Side-chain edits in a nanobody against a Chryseobacterium cyclic nucleotide-binding domain

A histidine on a β-strand, flanked by hydrophobic side chains, marked the binding site on the target, a cyclic nucleotide-binding domain-containing protein from Chryseobacterium. All structures and outcomes below are model predictions, plausible but untested by experiment.

Target sequence: MIFNEELLLSLGAEMQTYKANEVIFTEGGQPNYFYQIIHGSVKLNNYQEDGREFIHSVPFKGHCFGETFLFSEVPYPINAIALEDSDILRLPKLKFLAF

Starting nanobody sequence: QVQLVESGGGLVQAGGSLRLSCAASGRTFSIILMGWFRQAQGKEREFVATINWNSGRTYYTNSVKGRFTISRDDATNTVYLQMNSLKPEDTAIYYCAALGYDPGGGGYYYNYGYYWGQGTQVTVSS

Numbering is sequential along each chain and follows no antibody scheme. The histidine was target H56. Each variant was built on the template, meaning the best design so far, and compared with it. Edits are always in the binder, and the residues they touch are the target's.

Variant 1. The edits were I32→Y, N54→D and Y110→I. I32 in CDR1 had packed against H56 and P77, N54 in CDR2 against target N46 and F54, and Y110 in CDR3 against L44, S57 and P59. For binding to the target, the combination was predicted to be strongly detrimental. No reliable pose emerged, so the contacts offered no explanation.

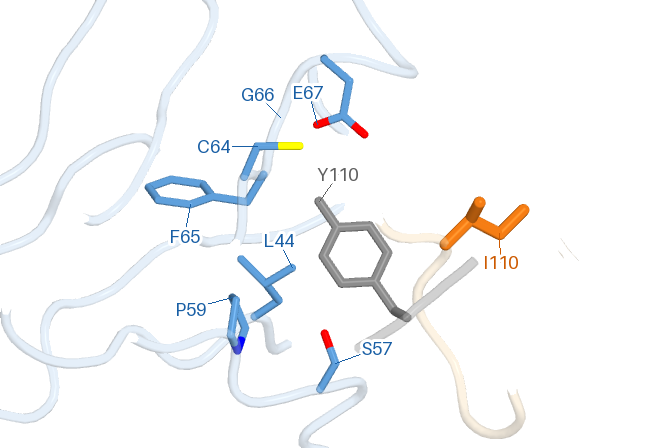
Y110→I near target L44, S57 and P59, with the old side chain gray, the new one orange and target residues blue. The close-ups each come from a single predicted structure, whose polar contacts are dashed; a bond that most other predictions lack is treated as absent in the text.

Variant 2. S55→I and Y59→H in CDR2 came with Y109→S in CDR3. S55 had hydrogen-bonded to E27, Y59 had bonded to the G28 backbone and rested on G28 and P75, and Y109 had touched H63. Predicted affinity decreased sharply relative to the template. The binder could not be placed with confidence. Isoleucine lacks the hydroxyl that served E27, which may have contributed.

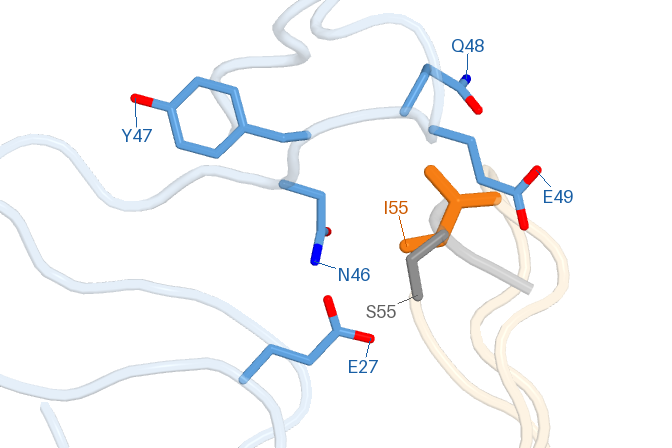
S55→I near target E27, N46 and Q48.

Variant 3. I32→F enlarged the side chain against H56 and P77, and Y59→K replaced the ring lying on G28 and P75. When these edits were introduced, the modelled complex was much weaker. Its geometry was uncertain. Crowding at binder position 32 and loss of the flat tyrosine surface were both possible causes.

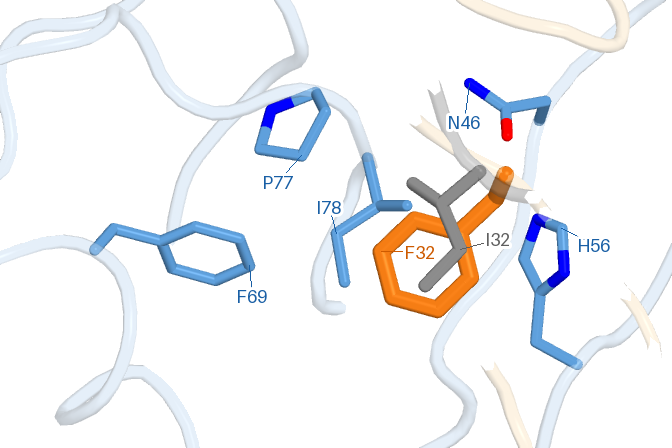
I32→F near target H56, P77 and I78.

Variant 4. L99→K, Y101→F and Y108→P all fell in CDR3, where L99 had packed on F69, Y101 had grazed H56 and Y108 had contacted H63. The set was predicted to be highly detrimental to binding. No dependable pose was found. A charge beside F69 or a proline constraining the loop could each have been costly.

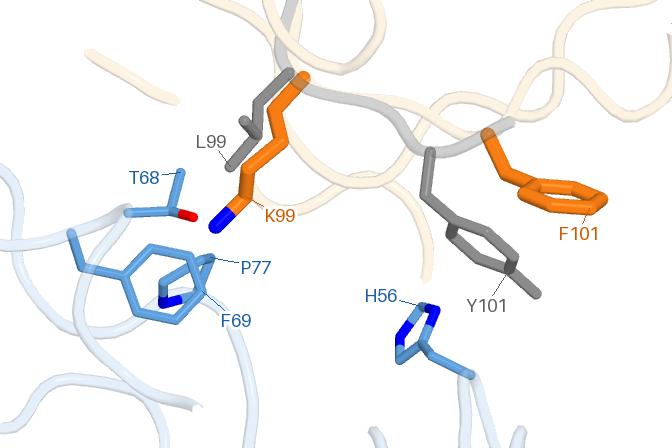
Y101→F and L99→K laid onto the template's pose, near target H56, T68, F69 and P77.

Variant 5. S30→Y altered a CDR1 residue that scarcely reached target F54, and Y108→S removed the ring against H63. Predicted affinity decreased relative to the template. Y30 packed on target F54, while S108 had no stable partner. Elsewhere, binder F37 and Y114 gained contact with S72 and Y109 with P59, but F47 lost E73 and Y110 lost S57. The gains apparently did not offset the losses.

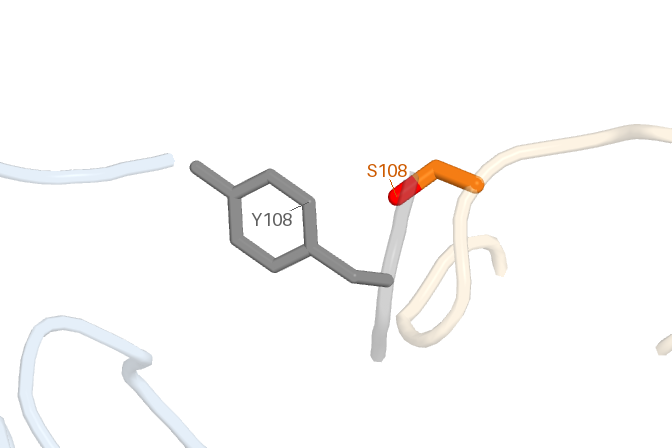
Y108→S with the template laid onto the new pose, where no target residue is close enough to be drawn.

Variant 6. The edits were S55→K, Y101→I and Y110→M. The old residues had, respectively, bonded to E27, brushed H56 and packed on L44, S57 and P59. With them replaced, the modelled complex was far weaker. No convincing pose remained, although lysine could in principle have paired with E27, and the cause was unresolved.

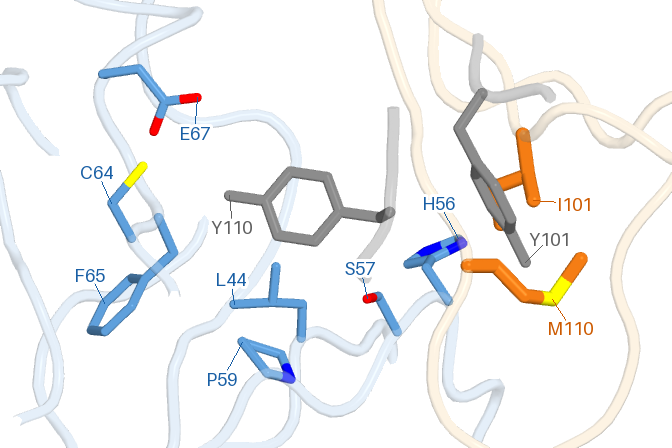
Y110→M and Y101→I near target L44, H56, S57 and P59.

Variant 7. Y101→M, Y108→R and Y114→L replaced CDR3 tyrosines. Y101 had lightly touched H56, Y108 had packed on H63, and Y114 had skimmed S72 and V74. For binding, the combination was predicted to be strongly detrimental. The binder's position was ill-defined, and the effect could not be assigned to any one edit.

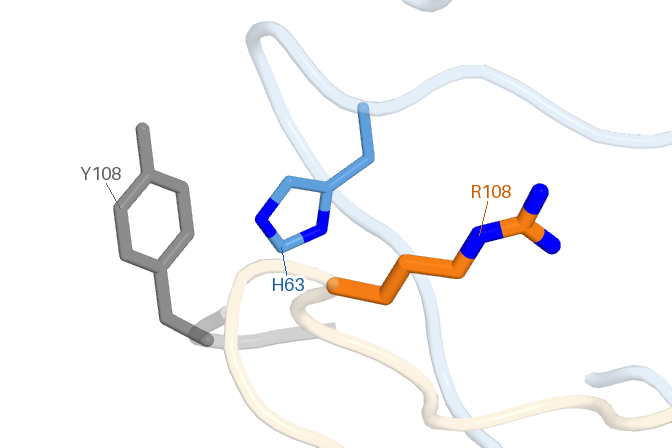
Y108→R laid onto the template's pose, near target H63.

Variant 8. I32→A, Y110→A and Y112→H reduced side chains that had covered H56 and P77; L44, S57 and P59; and L44, T68 and I78, respectively. Computed affinity fell far below that of the template. There was no trustworthy pose. Removing so much nonpolar surface at once probably left the site poorly covered.

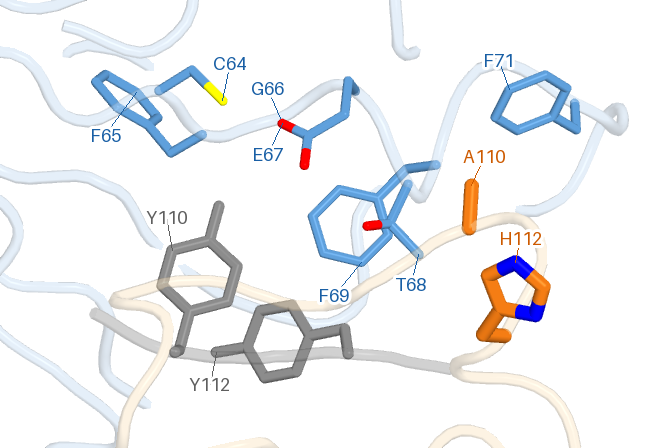
Y110→A and Y112→H laid onto the template's pose, near target C64, E67, T68 and F69.

Variant 9. T50→D in CDR2 was combined with Y109→H and Y114→E. T50 had packed on V74, Y109 on H63, and Y114 had lain marginally against S72 and V74. When these edits were introduced, the predicted complex was much weaker. Docking was inconclusive. New carboxylates near nonpolar V74 and acidic E73 were a plausible liability.

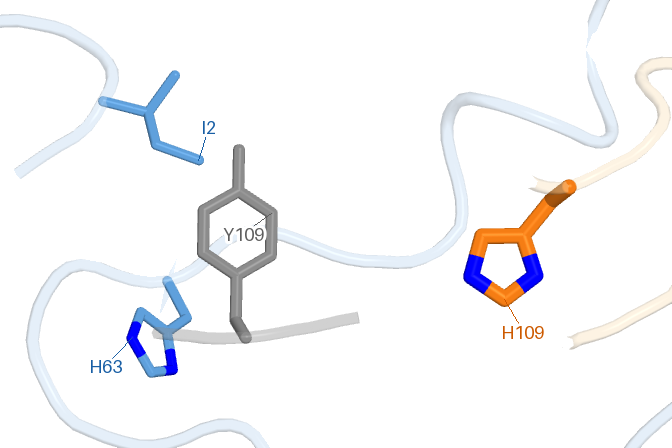
Y109→H laid onto the template's pose, near target I2 and H63.

Variant 10. Y108→R alone replaced the tyrosine against H63. For binding to the target, it was predicted to be beneficial, and the variant became the template. R108 packed on V58 and formed a backbone-to-backbone hydrogen bond with it. Binder Y101 gained a hydrogen bond to H56, and Y109 reached P59 and bonded to the C64 backbone. A long, flexible side chain probably let CDR3 settle against the target's main chain. The loss in variant 7 thus appeared to stem from its other edits.

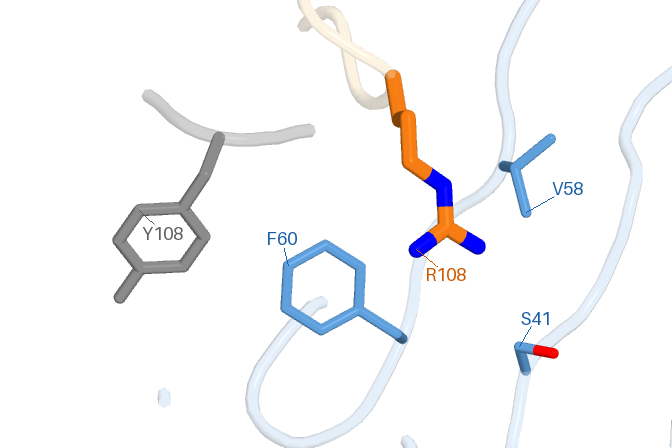
Y108→R with the previous template laid onto the new pose, near target S41, V58 and F60.

Variant 11. The edits were I32→F, Y101→F and R108→Y. I32 had packed on H56 and P77, Y101 had hydrogen-bonded to H56, and R108 had paired with V58. Predicted affinity decreased greatly relative to the template. F32 additionally reached I78, and binder R57 formed a salt bridge with E27. However, F101, lacking a hydroxyl, only packed on H56, and Y108 merely grazed target S57, V58 and P59. Losing the CDR3 hydrogen bonds likely outweighed the gains.

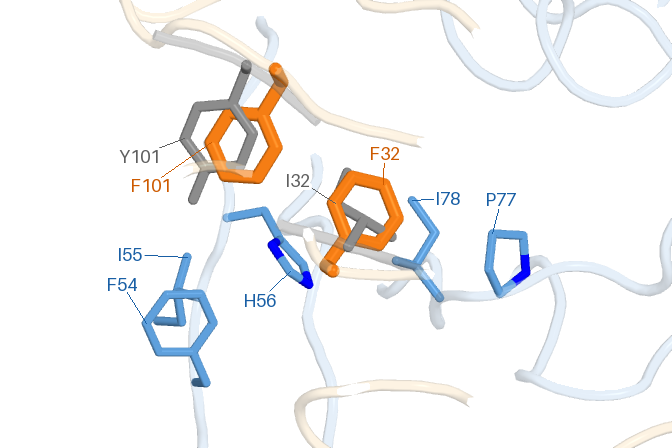
I32→F and Y101→F near target F54, H56, P77 and I78.

Variant 12. N54→H replaced the residue on target N46 and F54. Y112→M replaced a tyrosine that in this template packed on L44, H56, F69 and I78 and hydrogen-bonded to S57. With both introduced, the modelled complex was tighter, and the variant became the template. Binder H54 kept the old contacts and added H56, while M112 retained L44, H56 and I78. Binder Y59 gained a hydrogen bond to E27, and Y110 a backbone hydrogen bond to S57. The imidazole's broader face or methionine's adaptable fit may have helped; the two were not separated.

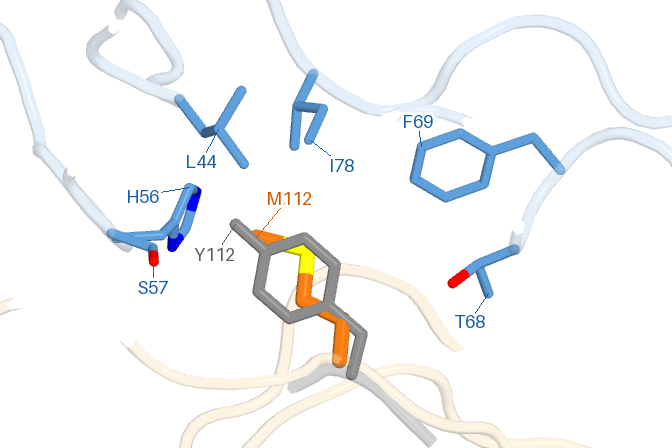
Y112→M near target L44, H56, S57 and I78.

Variant 13. The edits were L33→A, W53→L and Y110→R. L33 in CDR1 had packed on P77, W53 in CDR2 had no persistent contact, and Y110 had made the backbone hydrogen bond to S57. The set was predicted to be beneficial and was carried forward as the template. R110 kept that bond and also packed on S57. A33 only grazed P77, L53 remained unengaged, and binder I32 and F37 lost P77 and V74, respectively. The contacts did not clearly explain the gain.

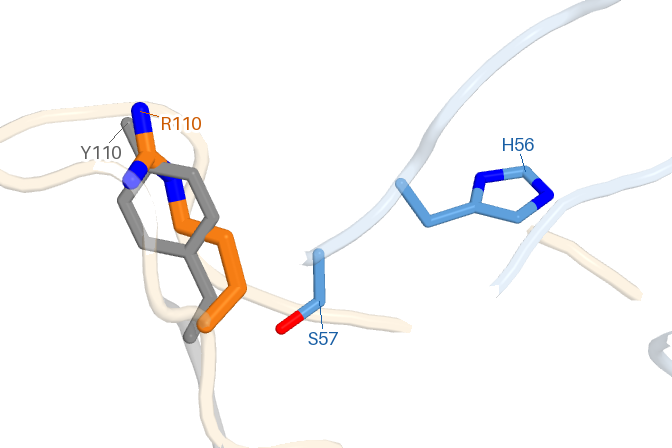
Y110→R near target H56 and S57.

Variant 14. R108→M changed the residue paired with V58. Predicted affinity roughly matched that of the template, which was retained. M108 preserved both the packing and the backbone hydrogen bond. This suggested that the position needed a long, unbranched side chain more than a positive charge.

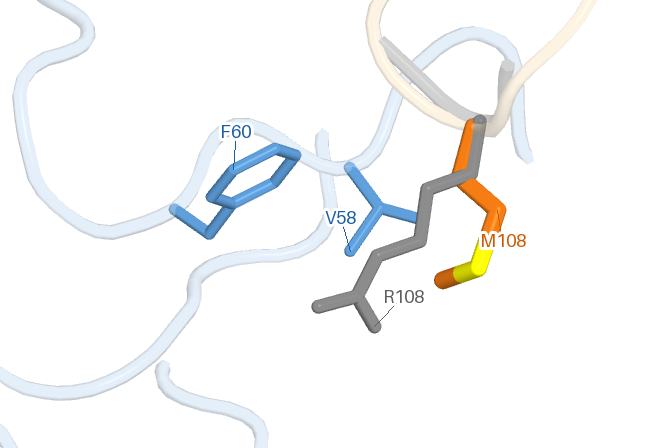
R108→M near target V58 and F60.

Variant 15. R110→N shortened the residue that bonded to and packed on target S57. When it was introduced, the modelled complex was weaker. N110 made only a glancing contact with C64. Although binder F37 regained V74, R108 came away from V58 and Y101 lost its hydrogen bond to H56. The short amide apparently could not hold the loop in register, as arginine and tyrosine had.

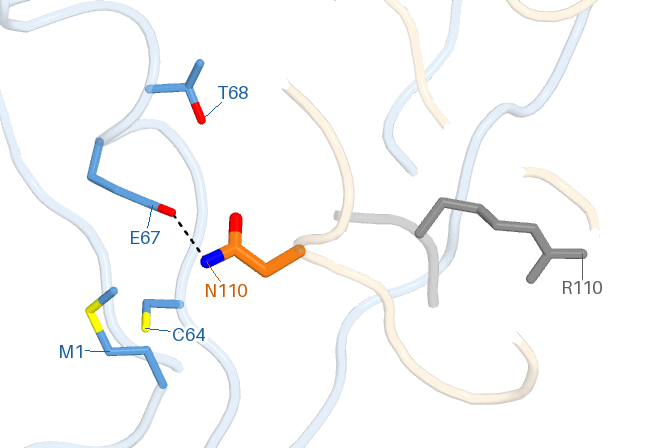
R110→N with the template laid onto the new pose, near target C64, E67 and T68.

Variant 16. M112→K replaced the residue against L44, H56 and I78. For binding to the target, it was predicted to be strongly detrimental. K112 found no steady partner, and the Y101–H56 hydrogen bond and R108–V58 pairing disappeared, although binder I32 and F37 recovered P77 and V74. Lysine resembles methionine in shape, so the cost of burying its charge in this largely nonpolar patch was the likely cause.

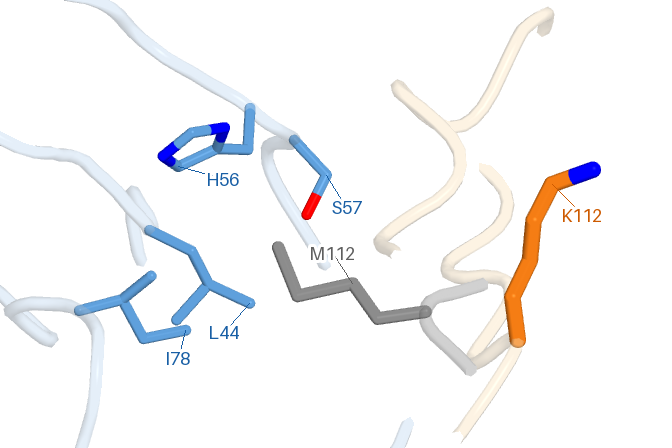
M112→K near target L44, H56, S57 and I78.

The best design overall was variant 13, carrying L33→A, W53→L, N54→H, Y108→R, Y110→R and Y112→M. It was predicted to bind far better than the starting nanobody, with a confidently modelled interface.

Final sequence: QVQLVESGGGLVQAGGSLRLSCAASGRTFSIIAMGWFRQAQGKEREFVATINLHSGRTYYTNSVKGRFTISRDDATNTVYLQMNSLKPEDTAIYYCAALGYDPGGGGRYRNMGYYWGQGTQVTVSS

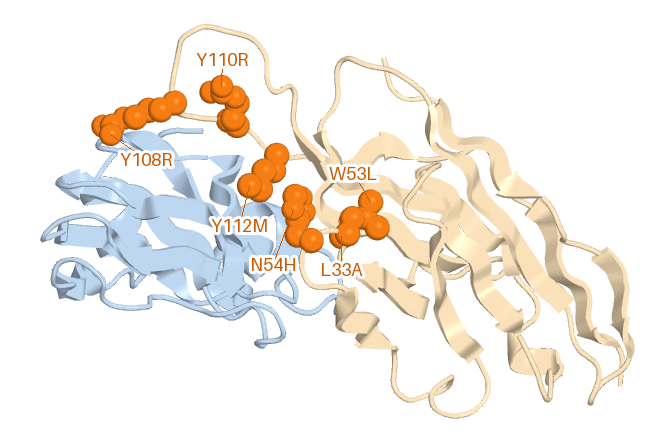
The final complex, with the target pale blue, the binder pale orange and side chains that differ from the start shown as orange spheres.

The predictions favored a binder that surrounded target H56 and laid CDR3 along target S57 and V58. Single edits gave the clearest guidance: long, flexible arginine or methionine at binder position 108, arginine over asparagine at 110, and uncharged methionine over lysine at 112, against L44, H56 and I78. Around H56, the favored arrangement also included binder I32, H54 and the hydrogen-bonding Y101. Binder S55 and Y59 supplied hydroxyls to E27, while L99 covered F69 and P77, framework F47 covered E73 to P75, and Y109 covered P59 and H63. These supporting positions were never edited alone, so their requirements were less certain. The predictions argued against a charge in the patch around L44 and I78, short side chains at binder positions 108 and 110, and edits that gained peripheral contacts at the expense of the CDR3 hydrogen bonds.